Side-chain changes in a nanobody directed at a Clostridium Lar family protein

The target is a Lar family restriction alleviation protein from Clostridium, or possibly one domain of it, with the sequence: MIWIECIKSIASTGKAGKCPYCGNINTDYAHVKVDNENGYLDVWCNECKKMGHISRVRINKEIKNVINLDEVHKVIPKYEITY

The starting binder is a nanobody (VHH) of 126 residues: QVQLVESGGGLVQAGDSLRLSCAASGRIFSNLIVAWFRQAPGKEREFVAAISWGGGSTYYADSVRGRFTISKDNAKNTVNLRMNSLKSEDTAIYYCAAGYDIGINESDLEAFIDYWGQGTQVTVSS

Predicted complex (target, then binder):
Amino acid sequence: MIWIECIKSIASTGKAGKCPYCGNINTDYAHVKVDNENGYLDVWCNECKKMGHISRVRINKEIKNVINLDEVHKVIPKYEITY
Amino acid sequence: QVQLVESGGGLVQAGDSLRLSCAASGRIFSNLIVAWFRQAPGKEREFVAAISWGGGSTYYADSVRGRFTISKDNAKNTVNLRMNSLKSEDTAIYYCAAGYDIGINESDLEAFIDYWGQGTQVTVSS
Repeated sequence: MIWIECIKSIASTGKAGKCPYCGNINTDYAHVKVDNENGYLDVWCNECKKMGHISRVRINKEIKNVINLDEVHKVIPKYEITY
Repeated sequence: QVQLVESGGGLVQAGDSLRLSCAASGRIFSNLIVAWFRQAPGKEREFVAAISWGGGSTYYADSVRGRFTISKDNAKNTVNLRMNSLKSEDTAIYYCAAGYDIGINESDLEAFIDYWGQGTQVTVSS
């Protein structure tokens, strides 16, 4: 998975890290809550218009920047999903 | 920086119990996840168990569920793995590991680990 280092920055800094394709820091992320305990994580680069997706992520009280499914269209761009 | 030091490994008989300890020091954050991984000779390292530092939630590989118990002691900054009903297939080097808890599932967790201990050998003879 090419997005690992970008995602790790979320936990250590509160912000997504460098894009794995272009190195630009114009990146963002969101945890999306699907049910009370579970969801997914999207991370994306606004320069390359590529994104990473991690399914079956646990959503607990320590997870920041959590949105509901009905907010996805406002927050998460429809970029190319890469793995 | 987080430092992890394992202890408690050794040679035991099948059916025995053993308790591993992991002493954590340095900058311990409440959003840390601490895990045990193990690696047998000639095999890939595999997930064993994990505990969320803040919430205390525990997670186990299917191969150890019901036999192993992970716990933490926040006052001592230690994580313990009690291993009951040991089998020869539990023979491995056991590593304490830590990363930031962002909800990553056990199957993906190893790739998100930032800190590793030196490992402690557990040998289970039949």

Residues are numbered sequentially along each chain, not by an antibody scheme. The site combines a helical face of the target, bearing I4, I7, K8 and A11, with the strand residues H31 and I54 and a loop that includes R58 and E62. All structures and outcomes are computed, so each change in binding is a prediction and not an experimental result.

In the starting model, CDR3 supplies most of the interface. Its Y100, I102 and F112 cover the target helix, I104 lies against target I54, and the backbone at I102 and G103 hydrogen-bonds to target H31 and R58, respectively. Binder E106 and D114 form salt bridges with target R58 and K8, while binder D101 sits near the like charge of target E62. From CDR2, Y59 rests on target R58. Each variant is built on, and compared with, the current lead, which is initially this design.

The mutation G103F, in CDR3, is predicted to weaken binding. The phenylalanine keeps the backbone hydrogen bond to target R58 and adds packing against R58, N60, E62 and I63. However, binder I102 loses its contact with target A11 and its hydrogen bond to H31. The ring appears to gain surface at the cost of unseating its neighbor, and the starting design is kept.

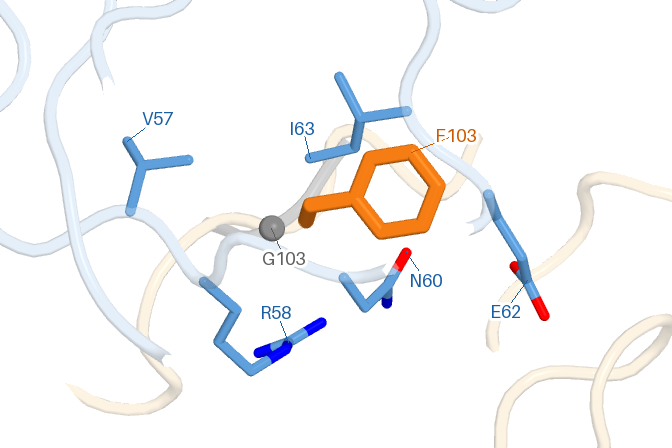
G103F beside target R58, N60, E62 and I63, with the old side chain in gray, the new one in orange and target residues in blue. Dashes in these pictures mark polar contacts in a single prediction; the text counts only contacts that most of the models share.

With N31D+F112I, predicted affinity decreases sharply, and no reliable complex is obtained. Binder N31, in CDR1, only grazes target A11, whereas F112 spans target I4, I7, K8 and I54. A smaller, branched isoleucine may fail to cover that patch, although the new charge in CDR1 could also contribute.

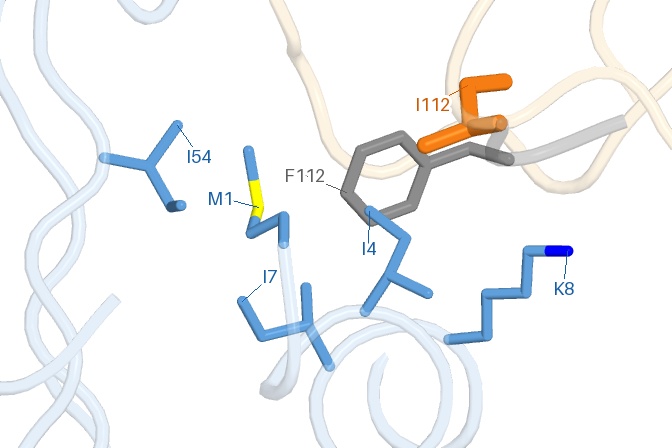
F112I with target I4, I7, K8 and I54.

Y59V+I104Y is strongly disfavored by the calculation. It shortens the CDR2 side chain resting on target R58 and enlarges the CDR3 side chain against target I54. Lost packing and crowding are both plausible, but the binder has no dependable placement from which to judge.

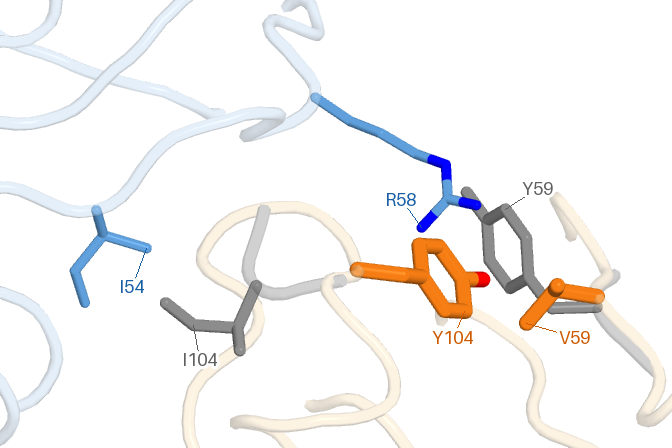
I104Y and Y59V near target I54 and R58, with the variant laid onto the earlier design's pose.

The pair F112L+I113G is predicted to be highly damaging, leaving the binding mode unresolved. Leucine keeps position 112 hydrophobic but lacks the broad ring that lies across the target helix. Binder I113 has only marginal contact with target K8, though glycine there could loosen CDR3.

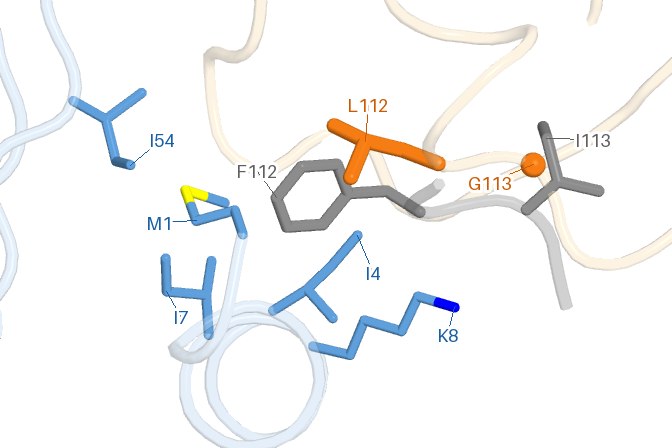
F112L and I113G with target I4, I7, K8 and I54.

I113E alone is predicted to weaken binding greatly, and the model settles on no clear pose. The slight contact of I113 with target K8 does not explain so large an effect. The isoleucine may instead support the shape of CDR3, a role that a charged side chain would fill poorly.

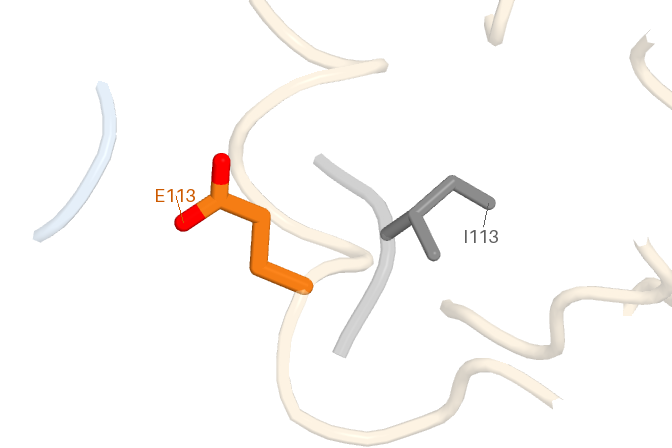
I113E laid onto the earlier design's pose, with no target residue close enough to be drawn.

For D101F+F112Y, the calculation gives a steep fall in affinity and no trustworthy arrangement. Phenylalanine removes the charge near target E62 but brings a bulky nonpolar group toward a polar loop. Tyrosine adds a hydroxyl to the ring lying on target I4 and I7, where it may lack a partner. Either mutation could be responsible.

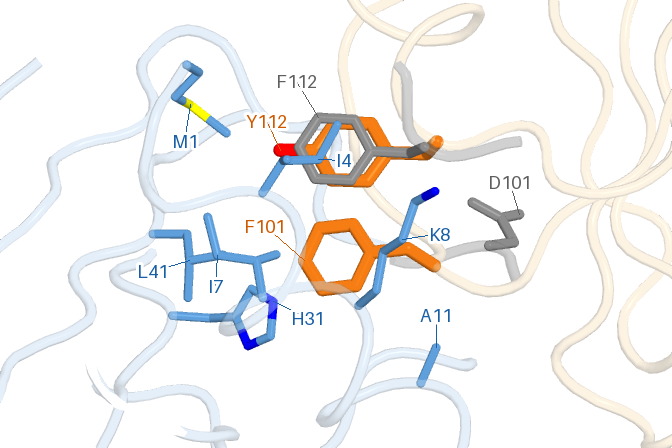
F112Y and D101F with target I4, I7, K8, A11 and H31.

D101V is also strongly disfavored by the calculation, which cannot place the binder with confidence. Because this mutation stands alone, it shows that removing the like charge near target E62 is not sufficient. Position 101 may need a polar side chain, or may accommodate a β-branched one badly.

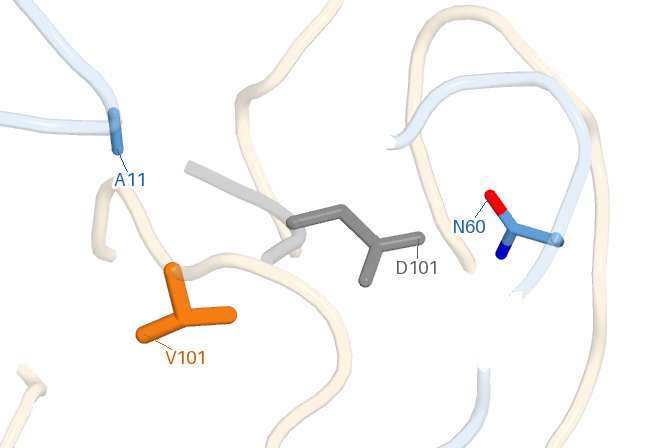
D101V with target A11 and N60.

S52T+D101N is predicted to be advantageous and becomes the current lead. In CDR2, S52 has no persistent target contact, but T52 hydrogen-bonds to target E62. N101 replaces the nearby negative charge with an amide that bonds to target N60. Binder Y59 also gains a hydrogen bond to N60, and I102 extends its packing to target I10. Neutral hydrogen-bonding groups seem to suit this loop, although the gain cannot be divided between the mutations.

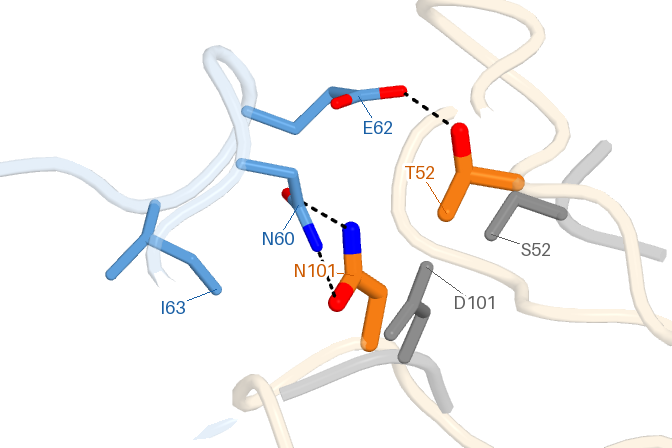
D101N and S52T with target N60, E62 and I63.

With V34M+I102L, predicted affinity increases, and both mutations are carried forward. Position 34, in CDR1, makes no steady contact with the target before or after. L102 retains the isoleucine's packing on target I7, I10 and A11 and its backbone bond to H31, while binder N105 gains packing on target R56. Leucine may fit the helix better or methionine may adjust the loops from within, but the largely unchanged contacts do not decide the matter.

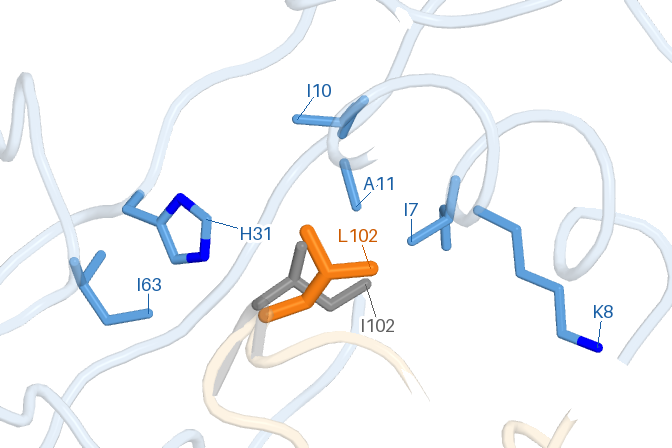
I102L with target I7, I10, A11 and H31.

G103D+N105D is predicted to be severely damaging, despite several new interactions. D103 keeps the backbone bond to target R58, packs against it and hydrogen-bonds to N60. D105 remains against target R56 and adds a salt bridge with R58, and some packing improves elsewhere. Yet binder T52 and G55 lose their hydrogen bonds to target E62, and N101 loses its bond to N60. Pairing with the arginine apparently fails to compensate for disturbing this network.

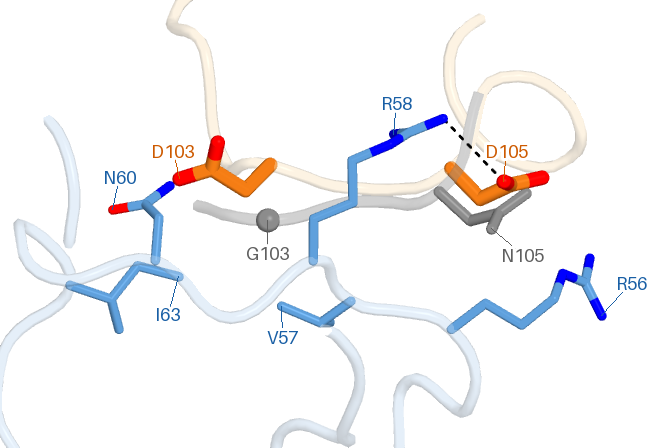
G103D and N105D with target R56, R58 and N60.

The variant L102F+F112M is predicted to bind far more weakly and yields no credible complex. Both side chains that engage target I7 change together, one growing into a ring and the other becoming a flexible chain. Hydrophobic character alone thus seems insufficient on this helix, where shape probably matters as well.

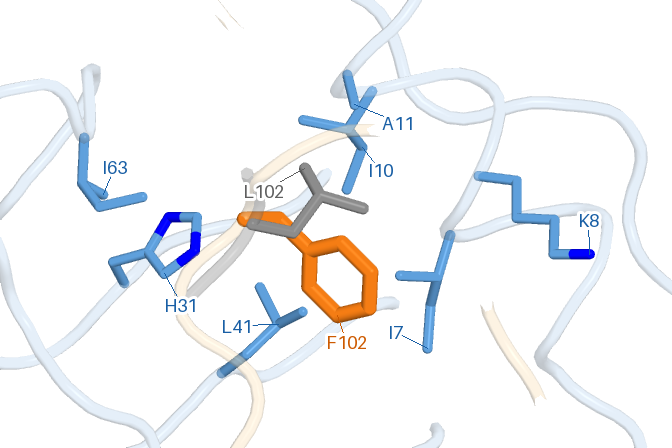
L102F with target I7, I10, A11 and H31.

A111E is predicted to be tolerated, with essentially no change in affinity. The alanine lies at the margin of target I4 and K8, whereas glutamate packs on I4, and binder S107 gains a hydrogen bond to target R56. This CDR3 position seems to have room for a longer, charged side chain, but the current lead keeps alanine.

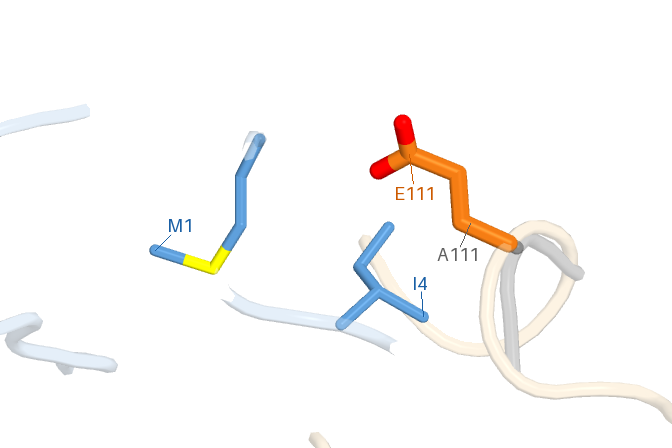
A111E with target M1 and I4.

T52A+G103R is heavily disfavored by the calculation, and its pose is uncertain. Alanine removes the hydroxyl that bonds to target E62. Arginine puts a long, positive side chain where the binder's backbone meets target R58, so crowding and repulsion may add to that loss.

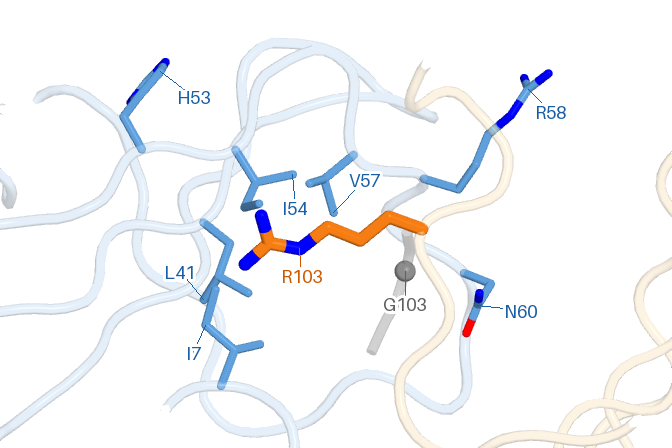
G103R near target I54, V57, R58 and N60, with the variant laid onto the earlier design's pose.

Under L102Q+F112L, predicted affinity drops substantially and the binder adopts a different pose. Q102 leaves target I7, I10, A11 and H31 and instead hydrogen-bonds to K78 and the backbone of K74. L112 makes no lasting contact. Making one helix contact polar while shrinking the other probably removes much of what holds the binder at the original site.

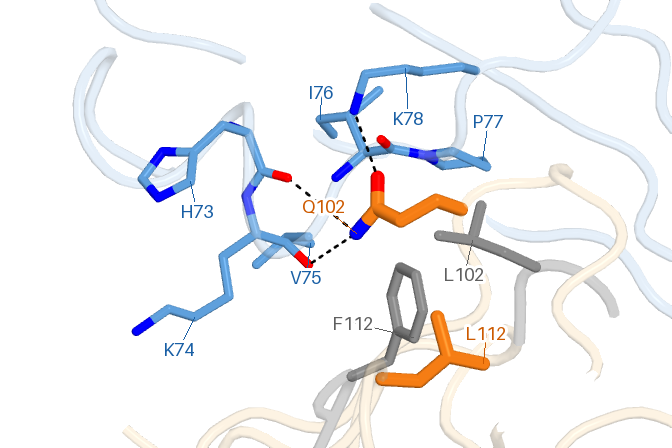
L102Q and F112L near target K74 and K78, with the old binder laid onto the new pose.

E106G, in CDR3, is predicted to strengthen binding and joins the current lead. The salt bridge to target R58 disappears, and glycine makes no regular contact in its place. Binder N101 also loses its bond to target N60, and N105 its contacts with R56. In exchange, binder I104 and F112 regain packing on target I54, and A111 packs on I4. Glycine may let the loop settle onto the hydrophobic surface, which here seems worth more than the polar contacts given up.

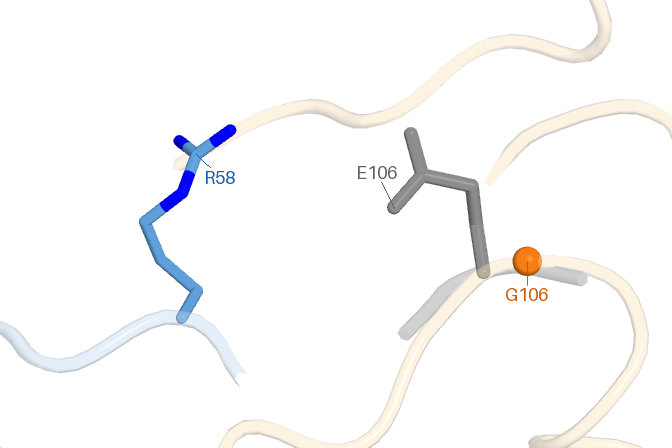
E106G with target R58.

S57G+G103S is predicted to be very damaging, with no well-defined complex. Binder S57, in CDR2, only brushes target N60 and E62, but glycine could make that loop more mobile. At position 103, even serine may restrict the backbone that pairs with target R58, though its effect is not isolated.

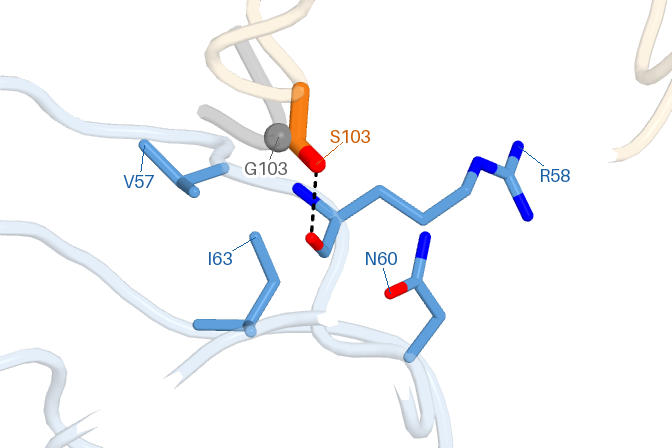
G103S with target V57, R58, N60 and I63.

With Y59F+I113V, the calculation predicts a large loss of affinity and finds no convincing pose. Both mutations are conservative, removing a hydroxyl from the ring on target R58 and a methyl group from a residue at the fringe of target K8. The existing contacts do not account for the size of the loss.

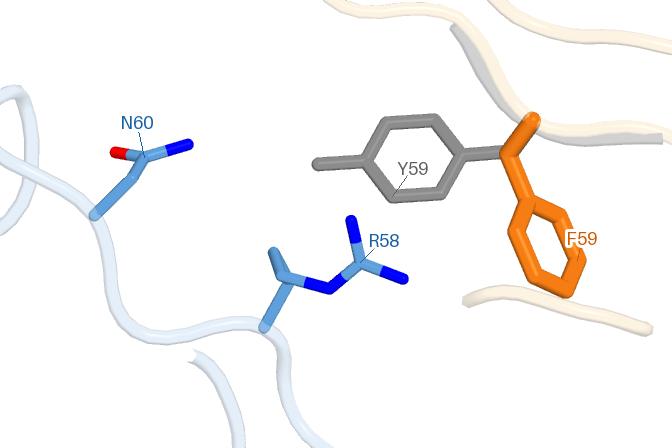
Y59F near target R58 and N60, with the variant laid onto the earlier design's pose.

G54H+L102K is predicted to weaken binding markedly, and the binder is not reliably positioned. Histidine adds bulk to CDR2 at the edge of target E62. Lysine brings a charge to target I7, I10 and A11, and the cost of burying it is the likelier, though unproven, cause.

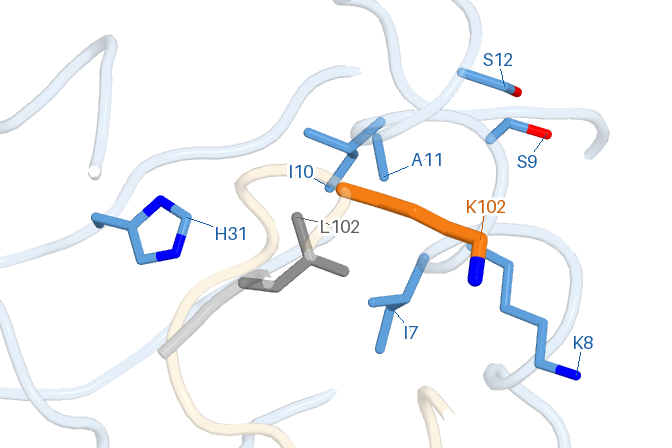
L102K near target I7, I10, A11 and H31, with the variant laid onto the earlier design's pose.

S57G+G103E is strongly disfavored by the calculation and gives no secure pose. Glutamate could in principle complement target R58, but no benefit emerges. As with the other replacements of G103, a side chain may interfere with the close approach of the backbone, although S57G again confounds the comparison.

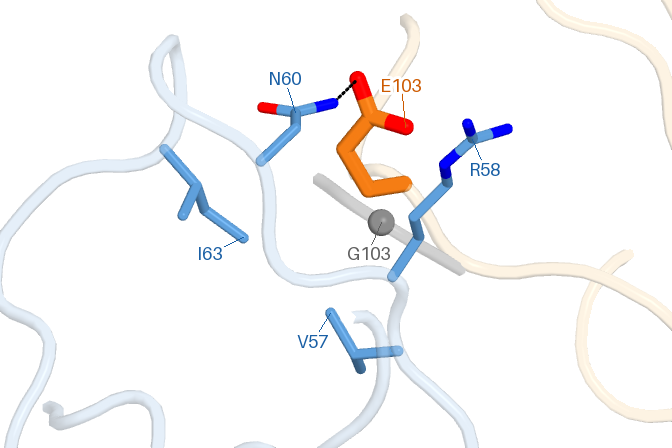
G103E with target V57, R58, N60 and I63.

The best design overall combines V34M+S52T+D101N+I102L+E106G. It has a confidently modelled interface and is predicted to bind far more strongly than the starting nanobody. Its sequence is: QVQLVESGGGLVQAGDSLRLSCAASGRIFSNLIMAWFRQAPGKEREFVAAITWGGGSTYYADSVRGRFTISKDNAKNTVNLRMNSLKSEDTAIYYCAAGYNLGINGSDLEAFIDYWGQGTQVTVSS

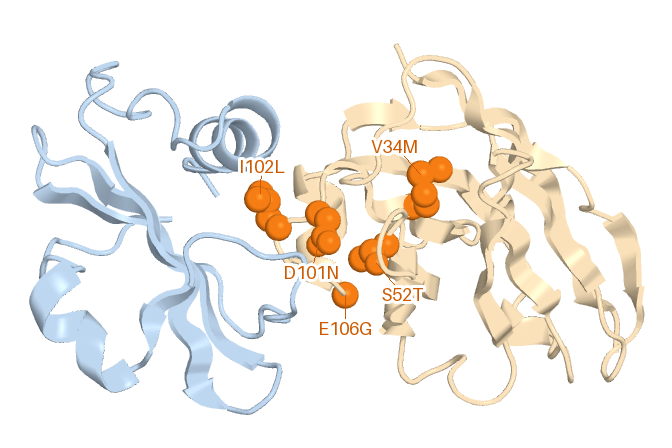
The whole final complex, with the target in pale blue, the binder in pale orange and side chains that differ from the start as orange spheres.

On the target's hydrophobic surface, the predictions favor closely fitted nonpolar side chains: leucine at binder position 102 against I7, I10 and A11, phenylalanine at 112 across I4, I7, K8 and I54, and isoleucine at 104 against I54. Binder Y100 and A111 extend this packing, and D114 pairs with target K8. Every replacement of F112 is disfavored, though each is accompanied by another mutation.

Along the target loop, the predictions favor glycine at 103 for the backbone pairing with R58, the Y59 ring against that arginine, and neutral polar groups facing E62, which binder T52, N101 and the G55 backbone all hydrogen-bond in the final model. Glycine is preferred to the salt-bridging glutamate at 106, and isoleucine is best retained at 113 despite its slight contact. The calculations argue against side chains at 103, nonpolar residues at 101, polar or bulkier residues at 102, and added contacts that come at the expense of the helix packing or the hydrogen bonds to target E62.